# Side-chain swaps in a minibinder against a bacterial ABC transporter domain-containing protein

An exposed β-strand poses two chemical problems for a binder. Its backbone amides and carbonyls need hydrogen-bond partners in a precise register, while the nonpolar side chains around it need a complementary surface to shield them from water. The site studied here, on a bacterial ABC transporter domain-containing protein, combined such strands with helices and loops carrying both hydrophobic and charged groups.

Target sequence: MSDRPIIRVQHIVKSFGTVMAVNDVSFEVRPGDIFACLGPNGAAKTTIIKMLTTLLRPTTGALELDGLDVTTHRTEVRKRFSKIEA

Starting minibinder, 67 residues: MLKIEILQIFSEKTKKYFYILLVEDENGKPLLLFVSKEVEKPTEEKKKELVKIAKDFLKGKGRTQEV

Co-folded model of the target and the binder:
């Protein structure tokens, strides 16, 4: 019954001063899914990942990781990570 | 030369693990984000499998349209 996307991004905007790095992006990722980073500027994807891992906060919008809102449950989201390098 | 970062995440809901793979080219351009299926325990074999899946996906995309 609790089958939900692992990553949910809803109308995310992230600005750094006058620069809008992420402009109203929405998508979902389920286990086993590949989200291809296609586009003229890949910087938005890196910024979204930093927000999912609580390194940045979105300007507006909502992000969820494993059902947890990363803005209201930052400590719980951080506890989920066992960071690895390639 | 690809740059691959792997994040290992424990799900309290299922008590299992999953991985998020971030793949970039040598210039730091993101190419894909891959969320694995859940596993009961992380292993080096599983990490190698996921890297292979990501690389195979990129090979297939090497023939897709360019926009």

All structures and binding effects described here were predicted by a model, and none is an experimental result.

At the start, the binder's first strand paired with the target's backbone from Arg80 to Ala86, and its third strand with the stretch from Gly32 to Cys37. Each candidate was made from, and compared with, the best design so far, called the working design.

## Tryptophan in place of Phe34

The binder's Phe34, in the third strand, lay against target Gly32 and Ile34. With tryptophan there, the candidate scored level with the working design. The new residue kept the Ile34 contact and hydrogen-bonded to the Gly32 backbone, as did binder Ser36. These bonds may only have replaced ones to water.

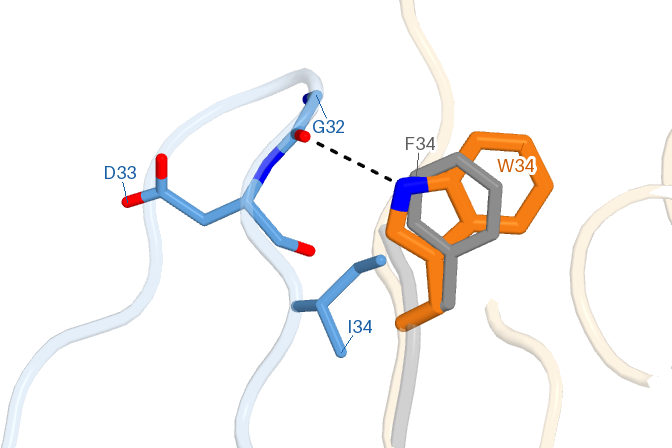
Tryptophan (orange) in place of Phe34 (gray), with target Gly32, Asp33 and Ile34 (blue). Dashes in these pictures mark polar contacts in a single prediction; the description keeps to bonds found in a majority of the models.

## Leucine in place of Phe57

Phe57, in the binder's helix, rested on target Ile34. A swap to leucine left computed binding about the same. Leucine still reached Ile34, suggesting that this contact did not require an aromatic ring.

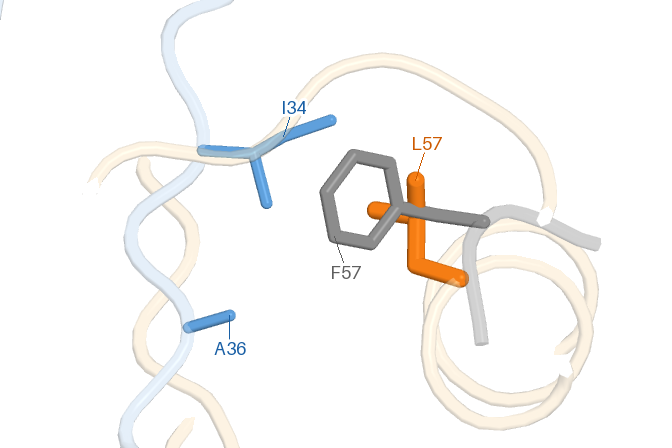
Leucine in place of Phe57, with target Ile34 and Ala36.

## Arginine in place of Glu5

Arginine reversed the charge of the binder's Glu5, a first-strand residue with no stable target contact. The prediction hardly moved. The arginine lay near target Lys83, but such flexible side chains could probably keep their positive charges solvated.

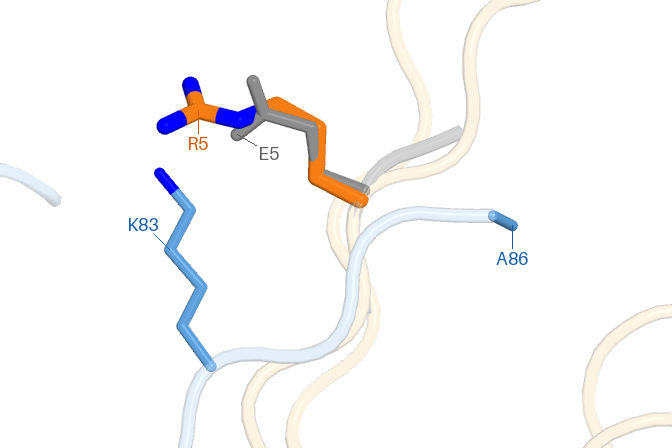
Arginine in place of Glu5, with target Lys83 and Ala86.

## Phenylalanine in place of Gln8 and proline in place of Lys61

The binder's Gln8, in the first strand, paired with the backbone of target Ser82 and touched Ile84, whereas its loop residue Lys61 had no lasting partner. The double swap came out even in the prediction. Phenylalanine kept both contacts and added packing against Ser82, while proline stayed clear of the target. Binder Ile6 lost target Ile84, possibly offsetting any gain.

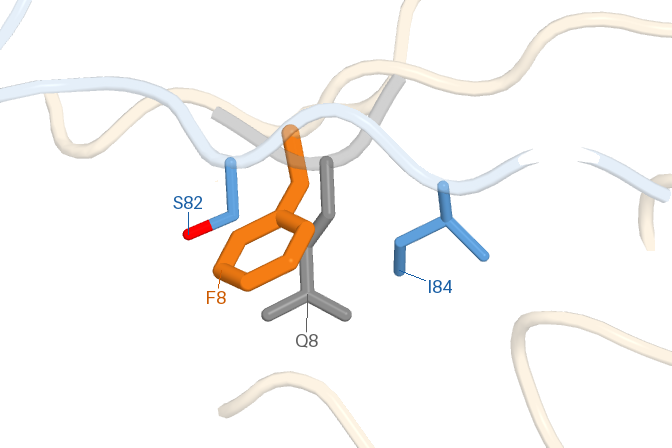
Phenylalanine in place of Gln8, with target Ser82 and Ile84.

## Tyrosine in place of Phe18

Phe18, in the binder's second strand, touched target Ile6 and Asp66. The tyrosine candidate was predicted to bind about as tightly. Its ring stayed on target Ile6 and traded Asp66 for Pro31, apparently an even exchange.

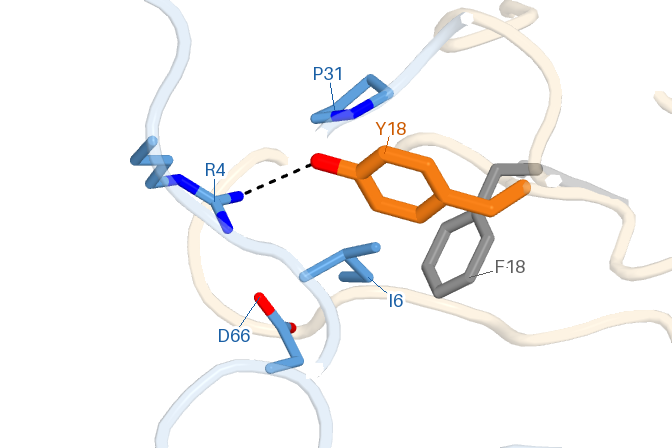
Tyrosine in place of Phe18, with target Arg4, Ile6, Pro31 and Asp66.

## Arginine in place of Lys29

The binder's Lys29, in the third strand, only grazed target Gly39. Arginine made no appreciable difference to computed binding. It found no steady partner, as might be expected at the rim of an interface.

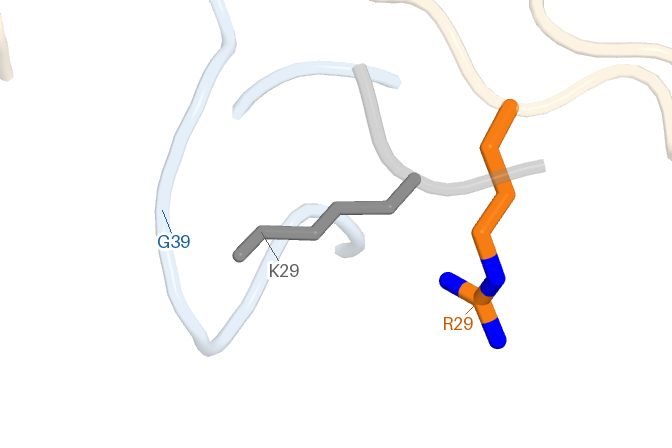
Arginine in place of Lys29, with target Gly39.

## Phenylalanine in place of Lys13

Lys13, in a binder loop, held its positive charge near target Arg4. The phenylalanine candidate scored alongside the working design. The ring settled on Arg4 and the pose shifted, adding contacts elsewhere but breaking third-strand backbone bonds to target Phe35 and Cys37. That loss may have cancelled any relief of repulsion.

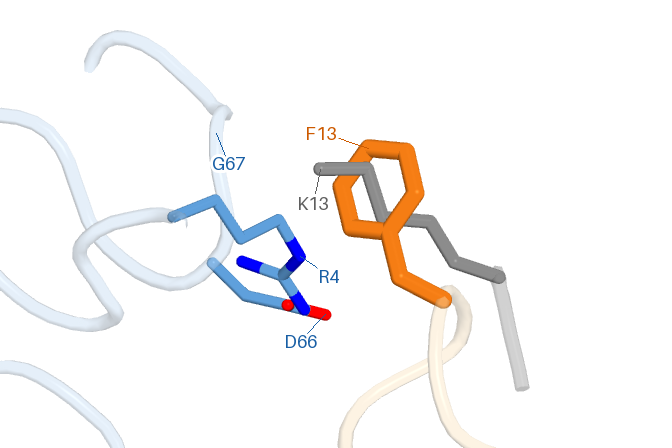
Phenylalanine in place of Lys13, with target Arg4, Asp66 and Gly67.

## Tryptophan in place of Phe57

Tryptophan enlarged the binder's helical Phe57, the neighbour of target Ile34. Predicted binding stayed level. Like leucine, tryptophan kept that contact, so the position seemed to accept nonpolar side chains of quite different sizes.

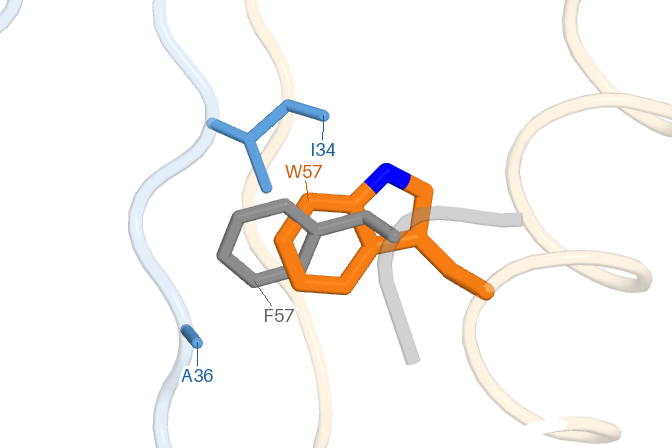
Tryptophan in place of Phe57, with target Ile34 and Ala36.

## Tyrosine in place of Leu22

The binder's Leu22, in the second strand, met Ile49 on a target helix. Tyrosine came out neither ahead nor behind in the prediction. It covered the same residue, and its hydroxyl apparently found no partner on the target.

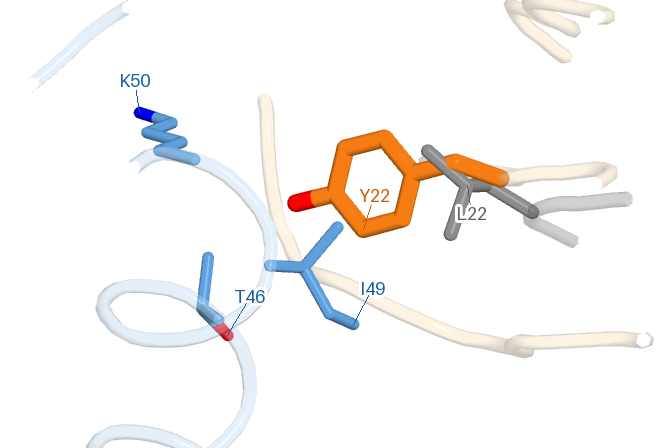
Tyrosine in place of Leu22, with target Thr46, Ile49 and Lys50.

## Asparagine in place of Gln8

Asparagine shortened the binder's Gln8, which bonded to the backbone of target Ser82 and leaned on Ile84. Computed binding was essentially unchanged. The new residue merely brushed target Arg80 and Ser82, and the contacts did not explain why losing the backbone bond cost so little.

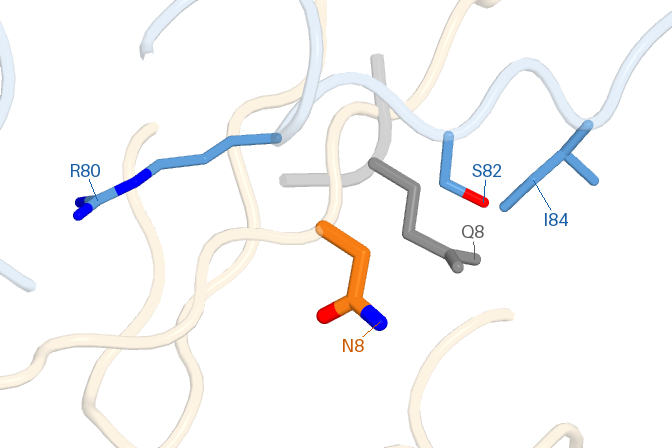
Asparagine in place of Gln8, with target Arg80, Ser82 and Ile84.

## Lysine in place of Glu12

The binder's loop residue Glu12 lay against target Arg80. With lysine, the candidate scored much the same, leaving the starting sequence as the working design. Lysine kept the contact despite the like charges, which suggested that it depended little on electrostatic attraction.

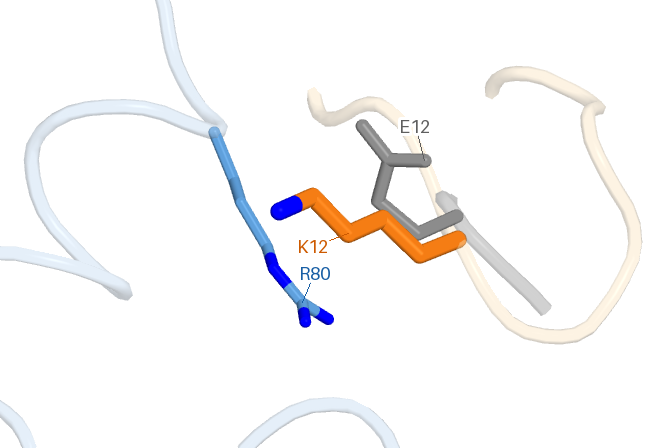
Lysine in place of Glu12, with target Arg80.

## Phenylalanine in place of Ile6

The binder's Ile6, in the first strand, met target Ile84 through both packing and a backbone hydrogen bond. Phenylalanine was predicted to boost binding and entered the working design.

The ring spanned target Ile84 and Ala86 without the backbone bond, and the binder shifted. Its Glu12 gained a backbone hydrogen bond to target Asp66, its Phe18 reached target Ile7, and its Ile20 reached target Ile49, although its Leu31 unpaired from target Cys37. The gain may have owed more to this reseating than to the ring's own contacts.

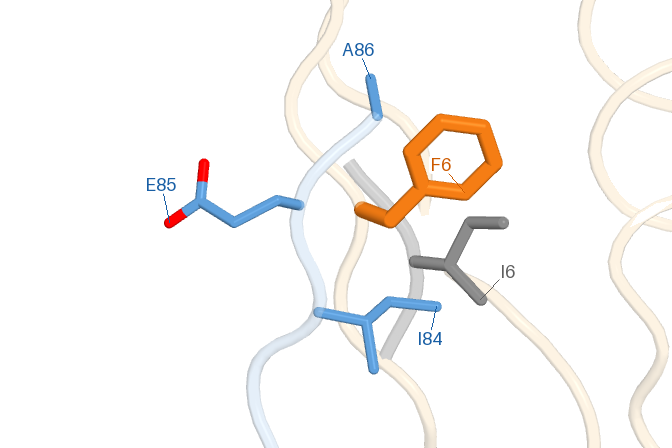
Phenylalanine in place of Ile6, with target Ile84, Glu85 and Ala86.

## Arginine in place of Leu33

In the new pose, the binder's third-strand Leu33 paired with target Cys37 and packed against Lys45 and Ile49. With arginine, computed binding went down, and the swap was dropped. The pose moved again, with arginine pairing with target Phe35 and touching Ala36 and Ile49, while binder contacts with target Ile7, Asp66 and Phe81 were lost. A positive charge was probably ill suited to a largely nonpolar patch bordered by a lysine.

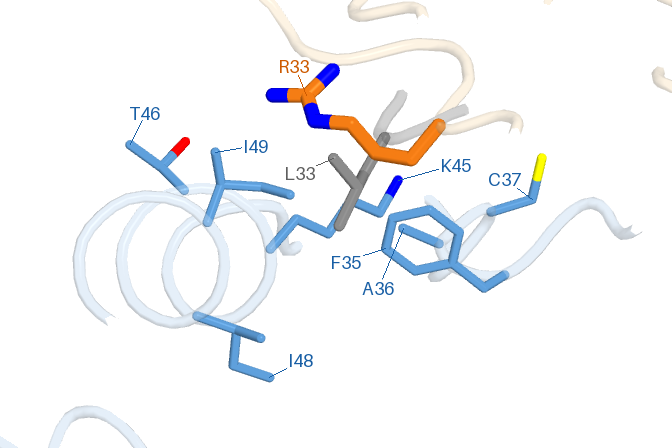
Arginine in place of Leu33, with target Phe35, Ala36, Cys37, Lys45 and Ile49.

## Aspartate in place of Lys37

Lys37, in a binder loop, lay across target Gly32 and Ile34. The aspartate candidate was predicted to bind more weakly and was set aside. Aspartate hydrogen-bonded to the Gly32 backbone but gave up the packing, and in the shifted pose binder Phe18 and Ile20 left target Ile7 and Ile49. A short carboxylate presumably could not stand in for lysine's hydrocarbon stem.

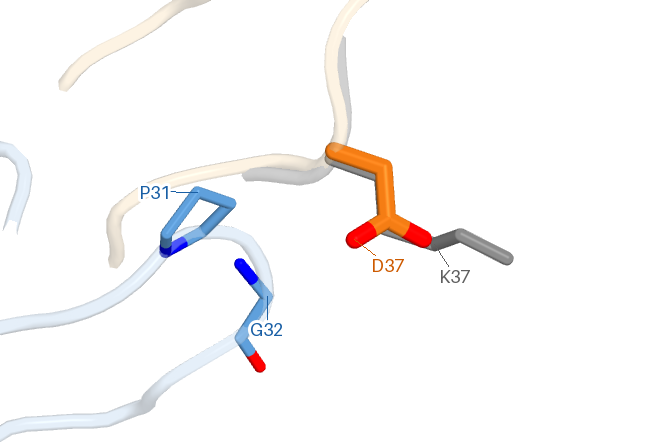
Aspartate in place of Lys37, with target Pro31 and Gly32 and the old binder laid onto the new pose.

## Leucine in place of Ile9

The binder's Ile9, in the first strand, touched target Arg80 and Phe81. Its isomer leucine scored on a par with it. Leucine also reached target Ile6 and Leu65, but binder Phe18 lost target Ile7, so packing seemed to have been redistributed without improving.

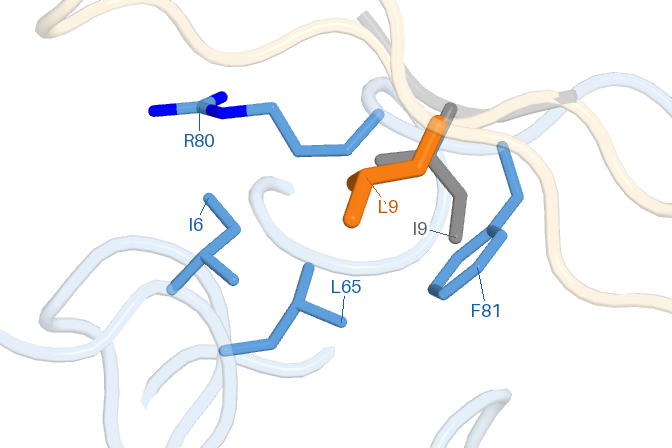
Leucine in place of Ile9, with target Ile6, Leu65, Arg80 and Phe81.

## Tyrosine in place of Phe6

Tyrosine added a hydroxyl to the binder's Phe6, which covered target Ile84 and Ala86. Computed binding held steady, and phenylalanine stayed. Tyrosine only skimmed target Lys83 and Ile84, implying that close packing of this ring was not essential.

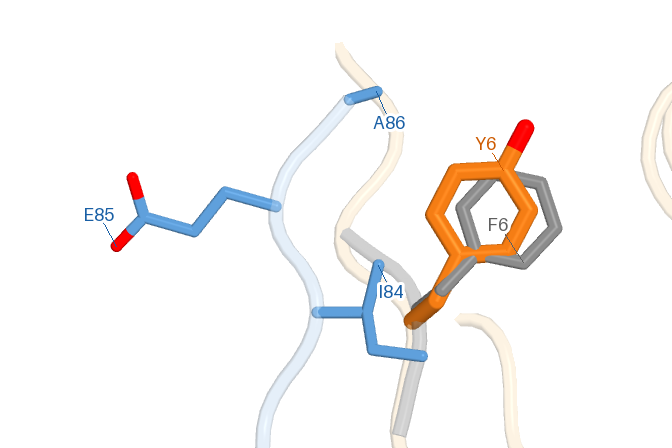
Tyrosine in place of Phe6, with target Ile84, Glu85 and Ala86.

## Glutamate in place of Pro30 and glycine in place of Ser36

The binder's Pro30, in the third strand, rested on target Gly42 and Lys45, while its Ser36, in the following loop, scarcely reached target Asp33. The pair of swaps came out ahead in the prediction, and both were carried forward.

Glutamate lay against Lys45, and glycine formed backbone hydrogen bonds with target Gly32 and Asp33. Between them, binder Leu32 paired with target Cys37. Removing proline's constraint and adding glycine's flexibility may have eased strand pairing, but neither swap was tested alone.

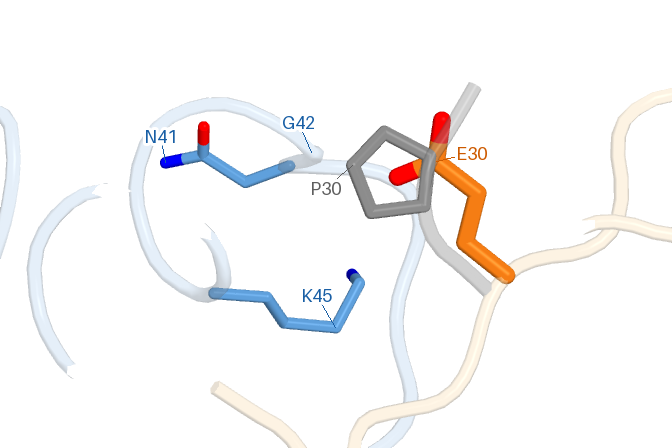
Glutamate in place of Pro30, with target Asn41, Gly42 and Lys45 and the old binder laid onto the new pose.

## Isoleucine in place of Phe6

The binder's Phe6 now both touched target Ile84 and bonded to its backbone. Restoring isoleucine left predicted binding about the same, so phenylalanine remained. Isoleucine kept both interactions and reached target Ala86. The ring's earlier advantage apparently depended on the surrounding sequence.

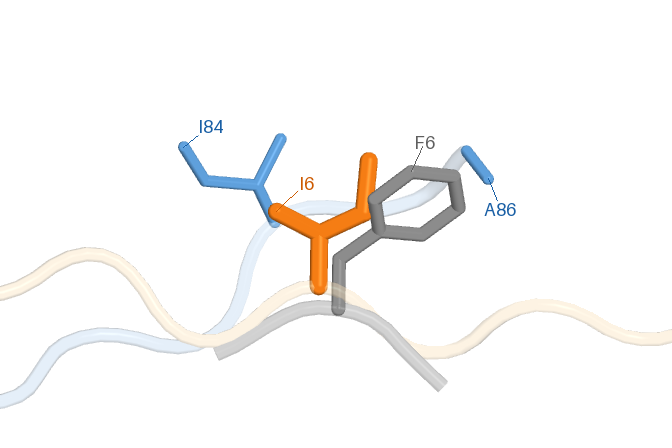
Isoleucine in place of Phe6, with target Ile84 and Ala86.

## Valine in place of Ile9

Valine trimmed a carbon from the binder's Ile9, which by then sat against target Leu65 and Phe81. This candidate scored above the working design and replaced it. Valine kept both partners, while binder Lys37 gained target Gly32 and binder Glu30 left target Lys45. Since leucine had brought no gain, a smaller, strand-favoring residue may have fitted more easily, though the contacts alone did not explain the result.

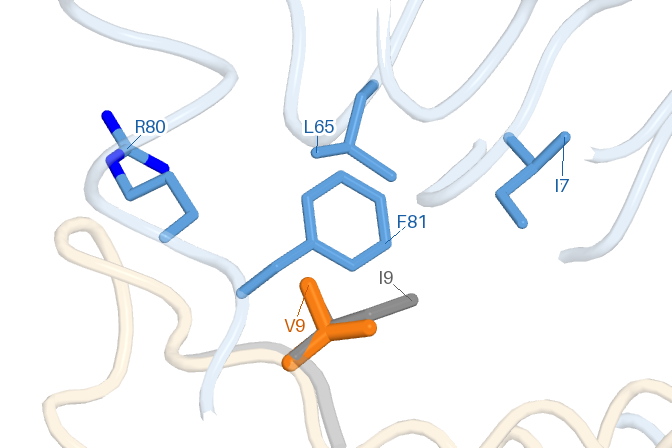
Valine in place of Ile9, with target Ile7, Leu65, Arg80 and Phe81.

## The resulting design and the target's preferences

The best design overall carried phenylalanine in place of Ile6, valine in place of Ile9, glutamate in place of Pro30 and glycine in place of Ser36. It scored far above the start, and its interface was predicted with confidence.

Final sequence: MLKIEFLQVFSEKTKKYFYILLVEDENGKELLLFVGKEVEKPTEEKKKELVKIAKDFLKGKGRTQEV

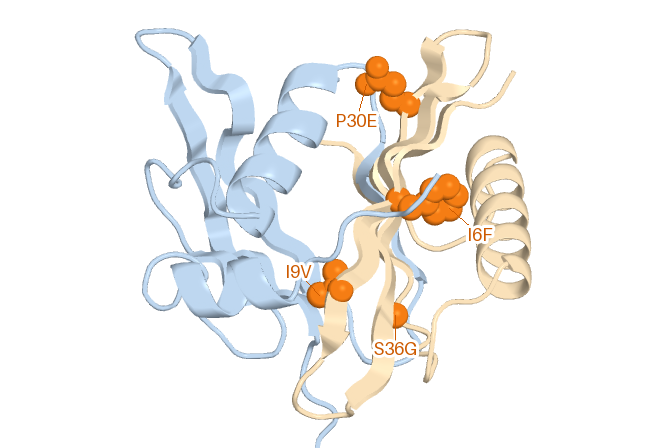
The final complex, with the target pale blue, the binder pale orange and the side chains that differ from the start as orange spheres.

The predictions favored a binder that satisfied the target's backbone. Binder Gln8 and Phe10 paired with target Ser82 and Arg80, and binder Leu32, Phe34 and Gly36 with the target segment from Gly32 to Cys37. The binder's Arg63, Gln65 and Val67, never varied, added backbone bonds to target Ala36 and Leu38, with Arg63 also forming a salt bridge to target Asp33.

Nonpolar side chains supported this pairing. Binder Phe34 sat among target Ile7, Phe27, Val29, Phe35 and Leu52, and binder Leu7, Ile20 and Leu32 gathered on target Ile49. Among the binder positions varied, the predictions favored compact valine at 9 and glutamate at 30 together with glycine at 36, and accepted several hydrophobic residues at 6 and 57. They disfavored arginine at 33 and aspartate at 37, both of which displaced the binder, and gave no reward for charge changes at 5, 12 or 13.